# Designing a minibinder against a bacterial four helix bundle protein

The target is a bacterial four helix bundle protein, or possibly one domain of it.

Target sequence: MSIQSYRELDAWKLGMELAEACYRLSQTFPTEHRYELTSQVRRAALSVPSNVAEGYGRRNRGEYLQFLGIARGSLRELETCLILAQRIEIGKGADEVLEKCDRVGRVLYGLEKSLTRSGT

Starting binder sequence: DDDDDDDDDDEEDEKDVIPALEPDATRFSDTMDKMIRILKKDFKNDKGYLKLIKQLEELQKKFKKLLKKAKTIDDFYEAQEIRNEFYLAIKNN

A model of the two together, with the target as the first chain:
């Protein structure tokens, strides 16, 4: 019996690892209003694996691809937040998290490509 | 006499996904607001960042306009293209 769960997808596994890393990194962020990026980082990071899982559960491939597109957009949002955090000097350790973002991005691309190559 | 849309199948798929697309776009809109506010506070006197901030504000305006009238998946994808432009502007500046 083949794997029947989104939890076996590399995109989901690496997305969860990314979300965990973002949670730990954002624990170091200031709580002042002018630097409040914690909620945006955590929400964007969790959106990645959440949308991978949602897409996997959909009946048709078009919907699966649409949710993977949402995950990709959330990854871009997360990357943008992390780059900003570095520029305002609150994101020590963000380079390692950005490397995880790159890895997740590559796996998302591969998954999307495999679904479009399969056709209907 | 009527011009029928021959893409009815695509519109059905759009309706099934749109409830997920709308909250995602709204969340990004809030993120843009926060990022621009941070940049203005920390870099308001930096000439290079003023140019970036103006660019980001124009992207934000375009995004909010598209989101306000978005009804189809293609509309939301057009808005999502702005998200990528926002990312690239920050990354490359």
């Amino acid at each position: 019996m083949s794997i029947q769960s989104y939890r076996e997808l590399d995109a989901w596994k690496l997305g969860m690892e990314l979300a965990e890393a973002c949670y730990r990194l954002s624990q170091t962020f200031p709580t002042e209003h002018r630097y409040e990026l914690t909620s945006q980082v955590r929400r964007a990071a969790l959106s990645v694996p959440s949308n991978v899982a949602e897409g996997y559960g959909r009946r048709n491939r078009g919907e699966y691809l649409q949710f993977l597109g949402i995950a990709r957009g959330s990854l871009r949002e997360l990357e943008t937040c992390l780059i900003l955090a570095q520029r305002i000097e609150i994101g020590k350790g963000a380079d390692e998290v950005l490397e995880k973002c790159d890895r997740v991005g590559r796996v998302l691309y591969g998954l999307e490509k495999s679904l479009t190559r399969s056709g209907t | 006499d009527d011009d029928d849309d021959d893409d009815d199948d695509d519109e059905e798929d759009e309706k099934d996904v749109i409830p997920a697309l709308e909250p995602d776009a709204t969340r990004f809109s809030d993120t843009m607001d926060k990022m621009i506010r941070i940049l203005k506070k920390d870099f308001k006197n930096d000439k290079g960042y003023l140019k970036l901030i103006k660019q980001l504000e124009e992207l934000q305006k375009k995004f909010k306009k598209l989101l306000k009238k978005a009804k189809t998946i293609d509309d939301f994808y057009e808005a999502q293209e702005i998200r990528n432009e926002f990312y690239l502007a920050i990354k490359n500046n």

All structures and binding effects described here are computed predictions, not measurements.

1. What does D to K at position 30, in the binder's first helix, do? Predicted affinity is far lower, so the starting design remains the incumbent. D30 only grazes target Q40, and K30 finds no stable partner. Binder Y77 also loses its hydrogen bond to target Q66. The positive charge may be unwelcome near target R43.

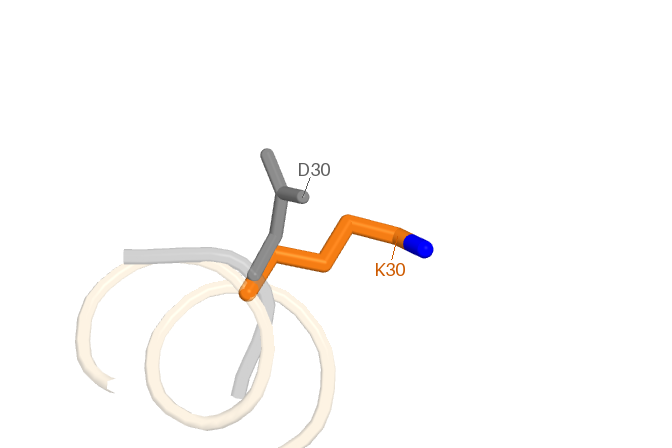
D to K at position 30, with the old binder overlaid on the new pose and no target residue near enough to draw; close-ups show old side chains in gray, new ones in orange and target residues in blue. Only one of the repeated predictions is pictured each time, with dashes for its possible hydrogen bonds; some don't hold up in repeat predictions, and the text doesn't count them.

2. How about T to H at position 31 in the first helix, with F to K at position 43 in the following loop? Predicted affinity decreases sharply, and the variant is dropped. T31 hydrogen-bonds to target Q40 and E77, whereas H31 rests against E77 and T80 with neither bond. K43 still touches target I88, but puts a charge beside a hydrophobic side chain. Either substitution could be responsible.

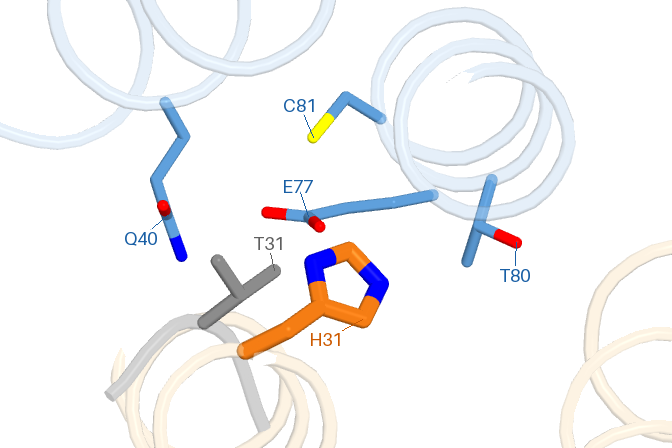
T to H at position 31, with target Q40, E77, T80 and C81.

3. What follows from L to Y at position 21, in the first helix? Predicted affinity is higher, and this variant becomes the incumbent. Y21 only brushes target I70, which L21 packs against, so the benefit may be indirect. In the preceding binder loop, D16 and I18 gain backbone hydrogen bonds to target Q66, while D13 and D16 no longer sit near the like charge of target E63.

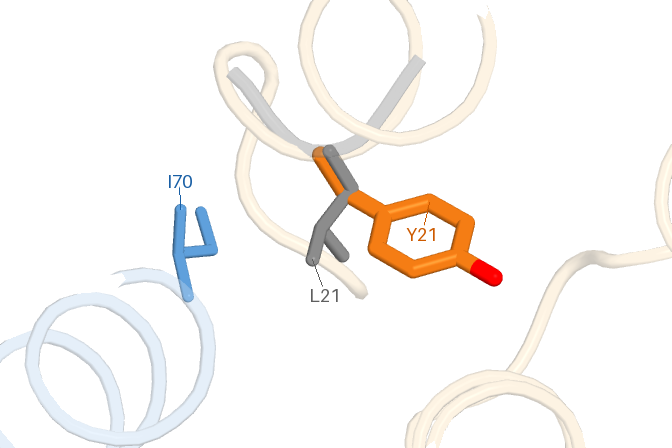
L to Y at position 21, with target I70.

4. What if the third helix takes F to M at position 76 and Y to W at position 87? The pair is expected to reduce affinity greatly and is not kept. F76 lies against target G69 and I70, while the flexible M76 meets Q66 and G69. W87 keeps the tyrosine's partners, target R76, E79 and T80. Lost hydrophobic packing or a bulkier ring could be the cause.

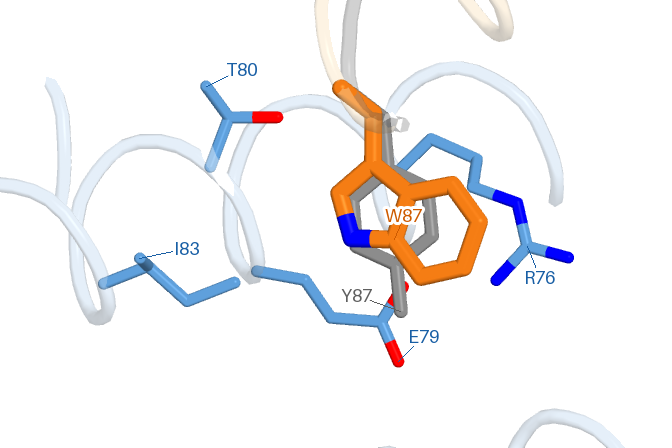
Y to W at position 87, with target R76, E79, T80 and I83.

5. Does N to D at position 93, the binder's last residue, matter? Predicted affinity is about the same, and the incumbent stays. A salt bridge to target R87 replaces a backbone hydrogen bond to the same residue, apparently an even trade.

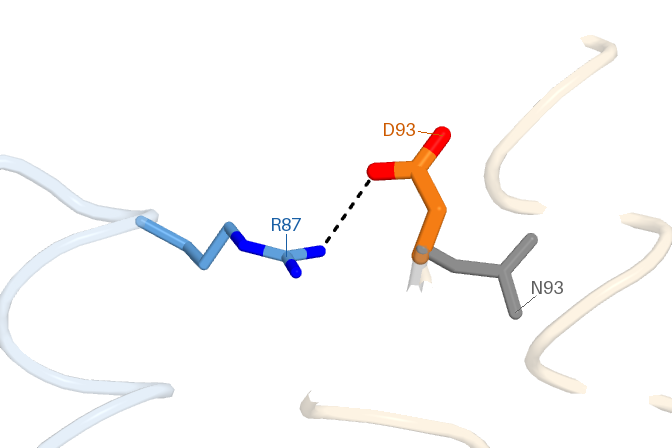
N to D at position 93, with target R87.

6. What comes of R to K at both position 37 in the first helix and position 83 in the third? Predicted affinity increases, giving a new incumbent. Position 37 loses its salt bridge to target E36. K83 still packs against target G73, but lacks the arginine's hydrogen bond to that backbone and its salt bridge to target E77. Binder Y21 gains packing on target Q66 and I70 as binder F76 leaves G69 and I70. These contacts do not explain the gain, and neither substitution can take sole credit.

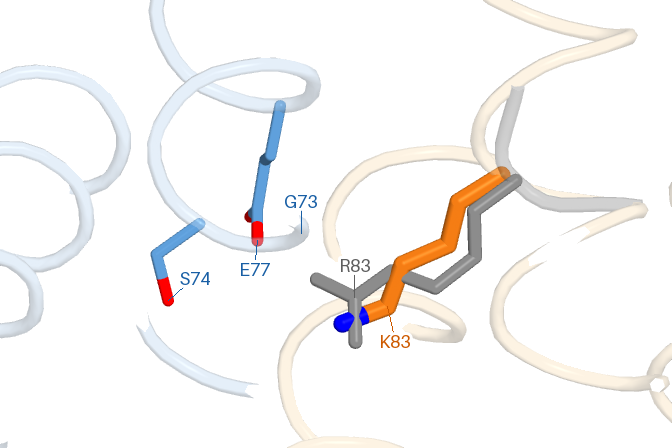
R to K at position 83, with target G73, S74 and E77.

7. How does the binder fare with R to N at position 27 in the first helix and Y to F at position 87? Predicted affinity is lower, so both are discarded. N27 still touches target R43 but loses the hydrogen bond to S74 and the salt bridge to E77. F87, lacking the hydroxyl, keeps target R76 and trades E79 for E77 and T80. The two effects cannot be separated here.

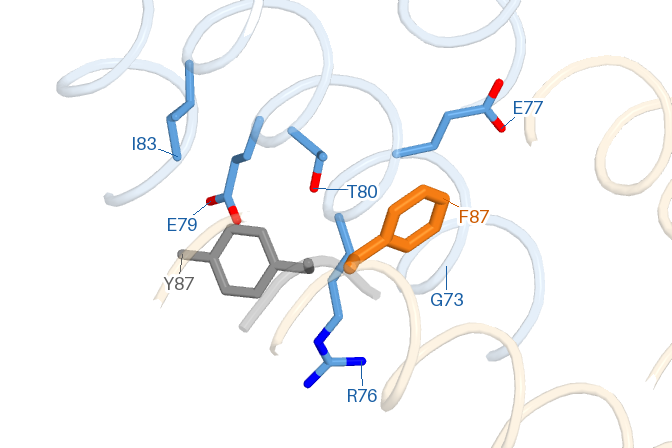
Y to F at position 87, with target G73, R76, E77, E79, T80 and I83.

8. What happens with N to Y at position 93? Predicted affinity decreases steeply, leaving the incumbent in place. The backbone hydrogen bond to target R87 survives, so the local contact offers no explanation. Far away, binder I18 loses its packing on target E63, F67 and I70, suggesting a shifted pose.

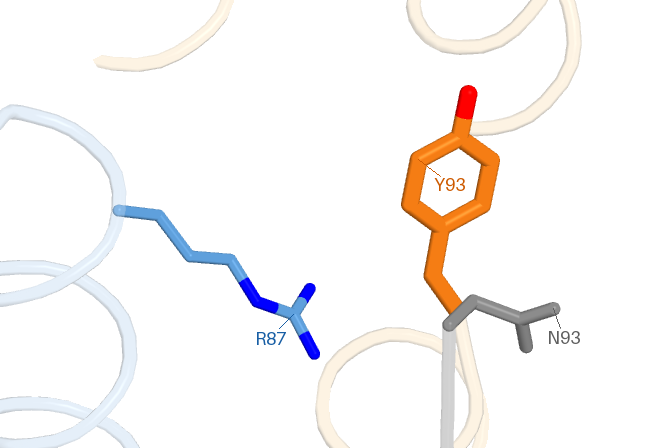
N to Y at position 93, with target R87.

9. What is the effect of D to G at position 24 with F to Q at position 28, both in the first helix? Predicted affinity is far lower, and the variant is set aside. In the incumbent, D24 packs on target I70, and F28 on target E77. The variant's placement is too uncertain to read contacts from. Glycine may loosen the helix, and glutamine removes a broad aromatic surface.

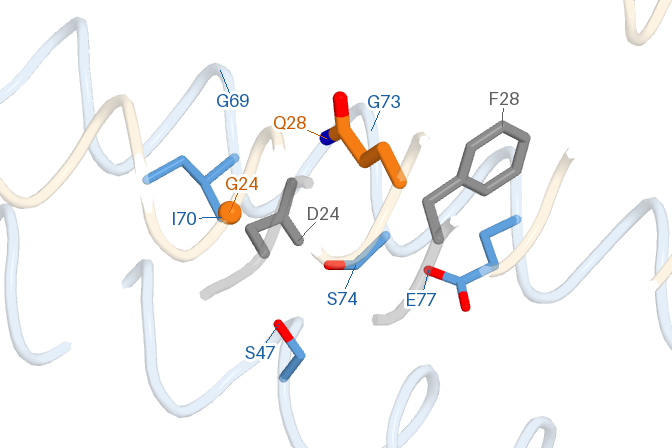
D to G at position 24 and F to Q at position 28, with target S47, G69, I70, G73, S74 and E77.

10. And D to E at position 30? Predicted affinity hardly moves, so the incumbent keeps D30. The longer acid exchanges a hydrogen bond to target Q40 for a salt bridge to target R43. Together with the earlier lysine result, this suggests that charge matters more than length here.

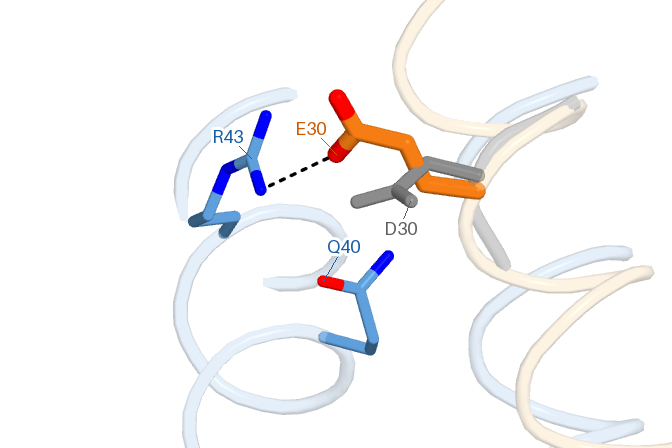
D to E at position 30, with target Q40 and R43.

11. What does T to Q at position 31 do? It is expected to reduce affinity substantially and is not carried forward. Q31 touches target Q40 and E77 but makes neither of the threonine's hydrogen bonds, and binder I38 loses target L84 and I88. The site probably needs a short side chain with a well-placed hydroxyl.

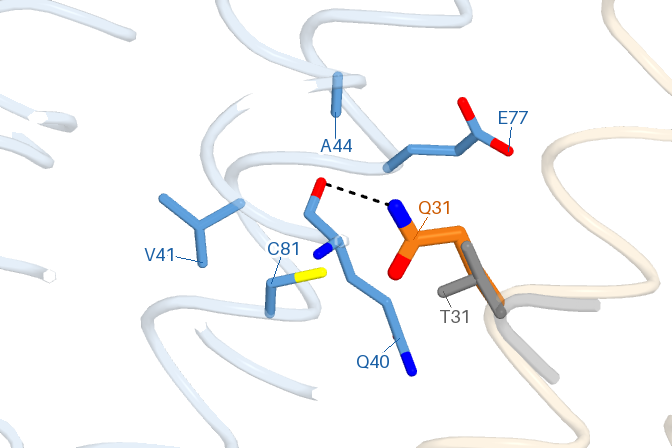
T to Q at position 31, with target Q40, V41, A44, E77 and C81.

12. How do A to L at position 20 and R to K at position 27 work together in the first helix? Predicted affinity is much lower, and neither is kept. L20 presses on target Q66 and F67, where A20 makes only light contact, and the binder loop's backbone hydrogen bonds to Q66 disappear. K27 loses the bonds to target S74 and E77. Crowding by leucine is plausible, but not isolated.

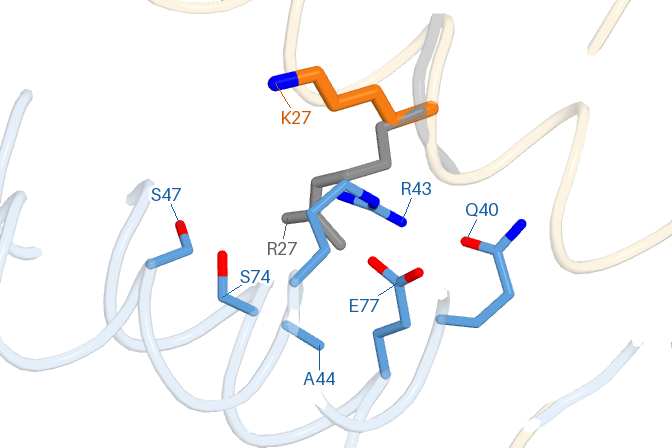
R to K at position 27, with target Q40, R43, A44, S47, S74 and E77.

13. What about R to Q at position 27 alone? Predicted affinity is essentially unchanged, as is the incumbent. Q27 keeps the contact with target R43 and gives up the bonds to S74 and E77, while binder K34 gains hydrogen bonds to target Q40 and the Y35 backbone. The arginine's bonds seem dispensable, or at least replaceable.

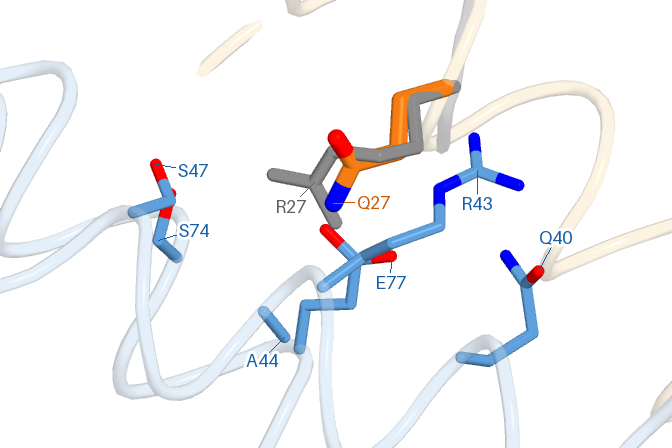
R to Q at position 27, with target Q40, R43, A44, S47, S74 and E77.

14. Where does Y to I at position 87 lead? Predicted affinity decreases markedly, so the tyrosine stays. I87 keeps target R76 but touches E77 instead of E79. The binder loop also loses its backbone hydrogen bonds to target Q66, and its acids return near target E63. A short, branched side chain probably substitutes poorly for a flat ring with a polar tip.

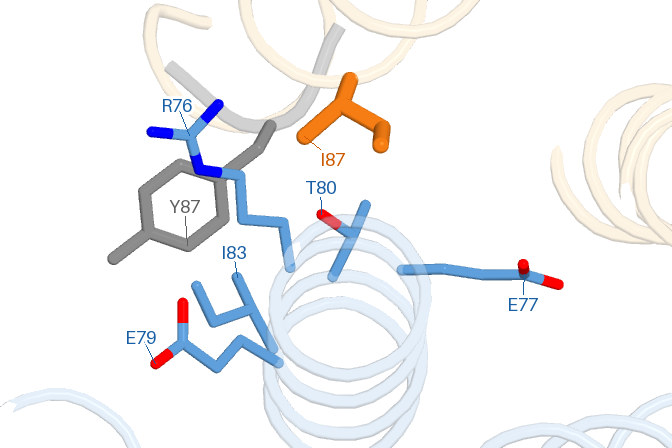
Y to I at position 87, with target R76, E77, E79, T80 and I83.

15. What results from I to F at position 90, late in the third helix? This substitution is expected to enhance affinity, and the variant takes over as incumbent. F90 keeps the packing on target T80 and I83 and the backbone hydrogen bond to target R87, and also reaches target L84. The larger ring likely covers this hydrophobic patch better. Elsewhere, binder F76 replaces Y21 against target Q66 and I70.

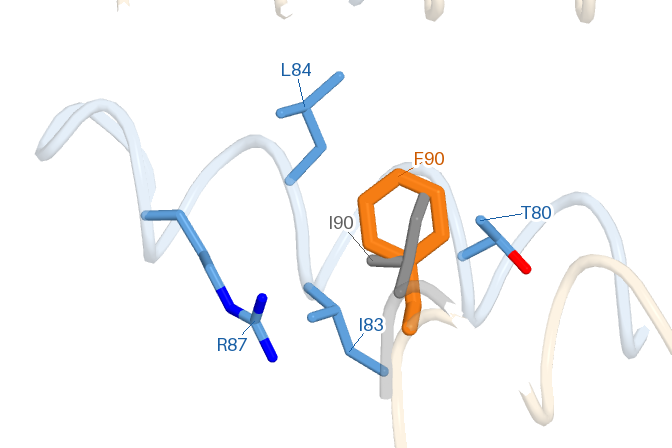
I to F at position 90, with target T80, I83, L84 and R87.

16. How does L to D at position 88, in the third helix, turn out? Predicted affinity is lower, and the substitution is dropped. L88 has no lasting target contact, while D88 forms a salt bridge with target R76. However, the binder loop again loses its backbone hydrogen bonds to target Q66. Aspartate's weak helix preference may also offset the new bridge.

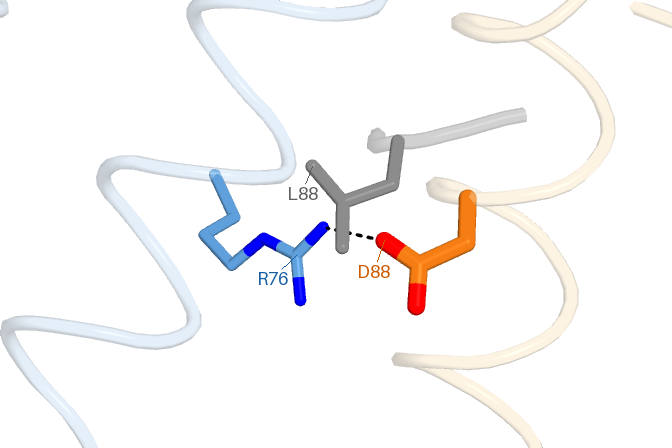
L to D at position 88, with target R76.

17. What does R to N at position 27 do by itself? Predicted affinity holds about level, and the incumbent is retained. Here R27 only skims target E77, so there is little to lose, and N27 packs on target R43. This hints that the Y to F substitution drove the decrease in variant 7, although that incumbent was different.

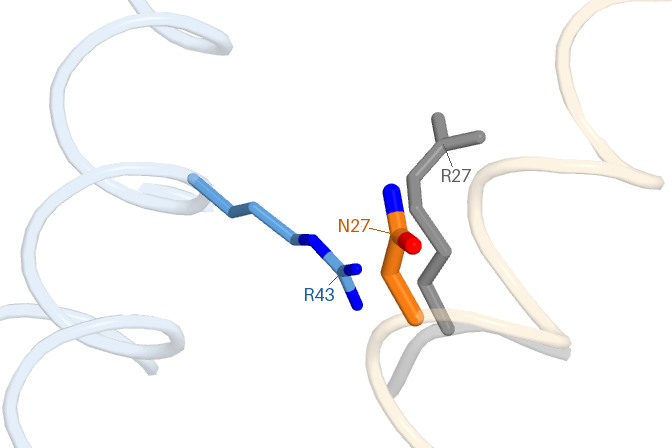
R to N at position 27, with target R43.

The best design is variant 15, which carries L to Y at position 21, R to K at positions 37 and 83, and I to F at position 90. Its predicted affinity is far higher than the starting design's, and its interface is modelled with confidence.

Final binder sequence: DDDDDDDDDDEEDEKDVIPAYEPDATRFSDTMDKMIKILKKDFKNDKGYLKLIKQLEELQKKFKKLLKKAKTIDDFYEAQEIKNEFYLAFKNN

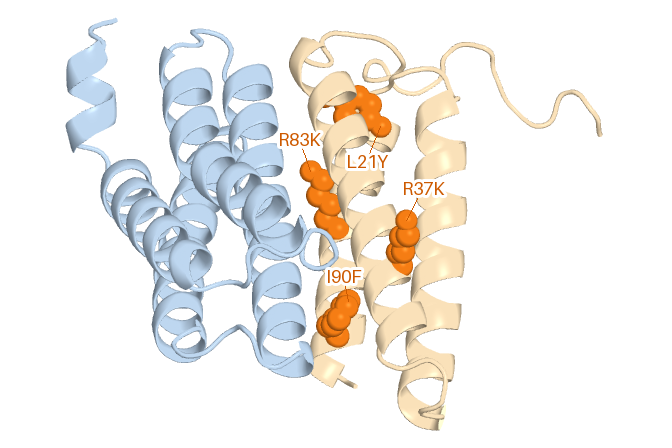
The final complex, with the target in pale blue, the binder in pale orange and side chains that differ from the start as orange spheres.

The predictions favor hydrophobic coverage of target T80, C81, I83, L84 and I88, supplied by binder M35, I38, L39, F43, F86 and F90. Of these, only position 90 is tested alone, and it prefers phenylalanine to isoleucine. They also favor a small hydroxyl-bearing residue at binder position 31 for target Q40 and E77, an acid at position 30, and tyrosine at position 87 against target R76 and E79.

At the other end of the interface, the favored designs have binder D16 and I18 making backbone hydrogen bonds to target Q66, helped perhaps indirectly by Y21. Binder position 27 tolerates neutral amides, and new salt bridges at positions 30, 88 and 93 bring no predicted gain. The predictions argue against lysine at binder position 30, glutamine at 31, isoleucine at 87, aspartate at 88 and tyrosine at 93. Less certainly, since the evidence comes from paired substitutions, they favor keeping position 20 small and positions 28, 43 and 76 aromatic.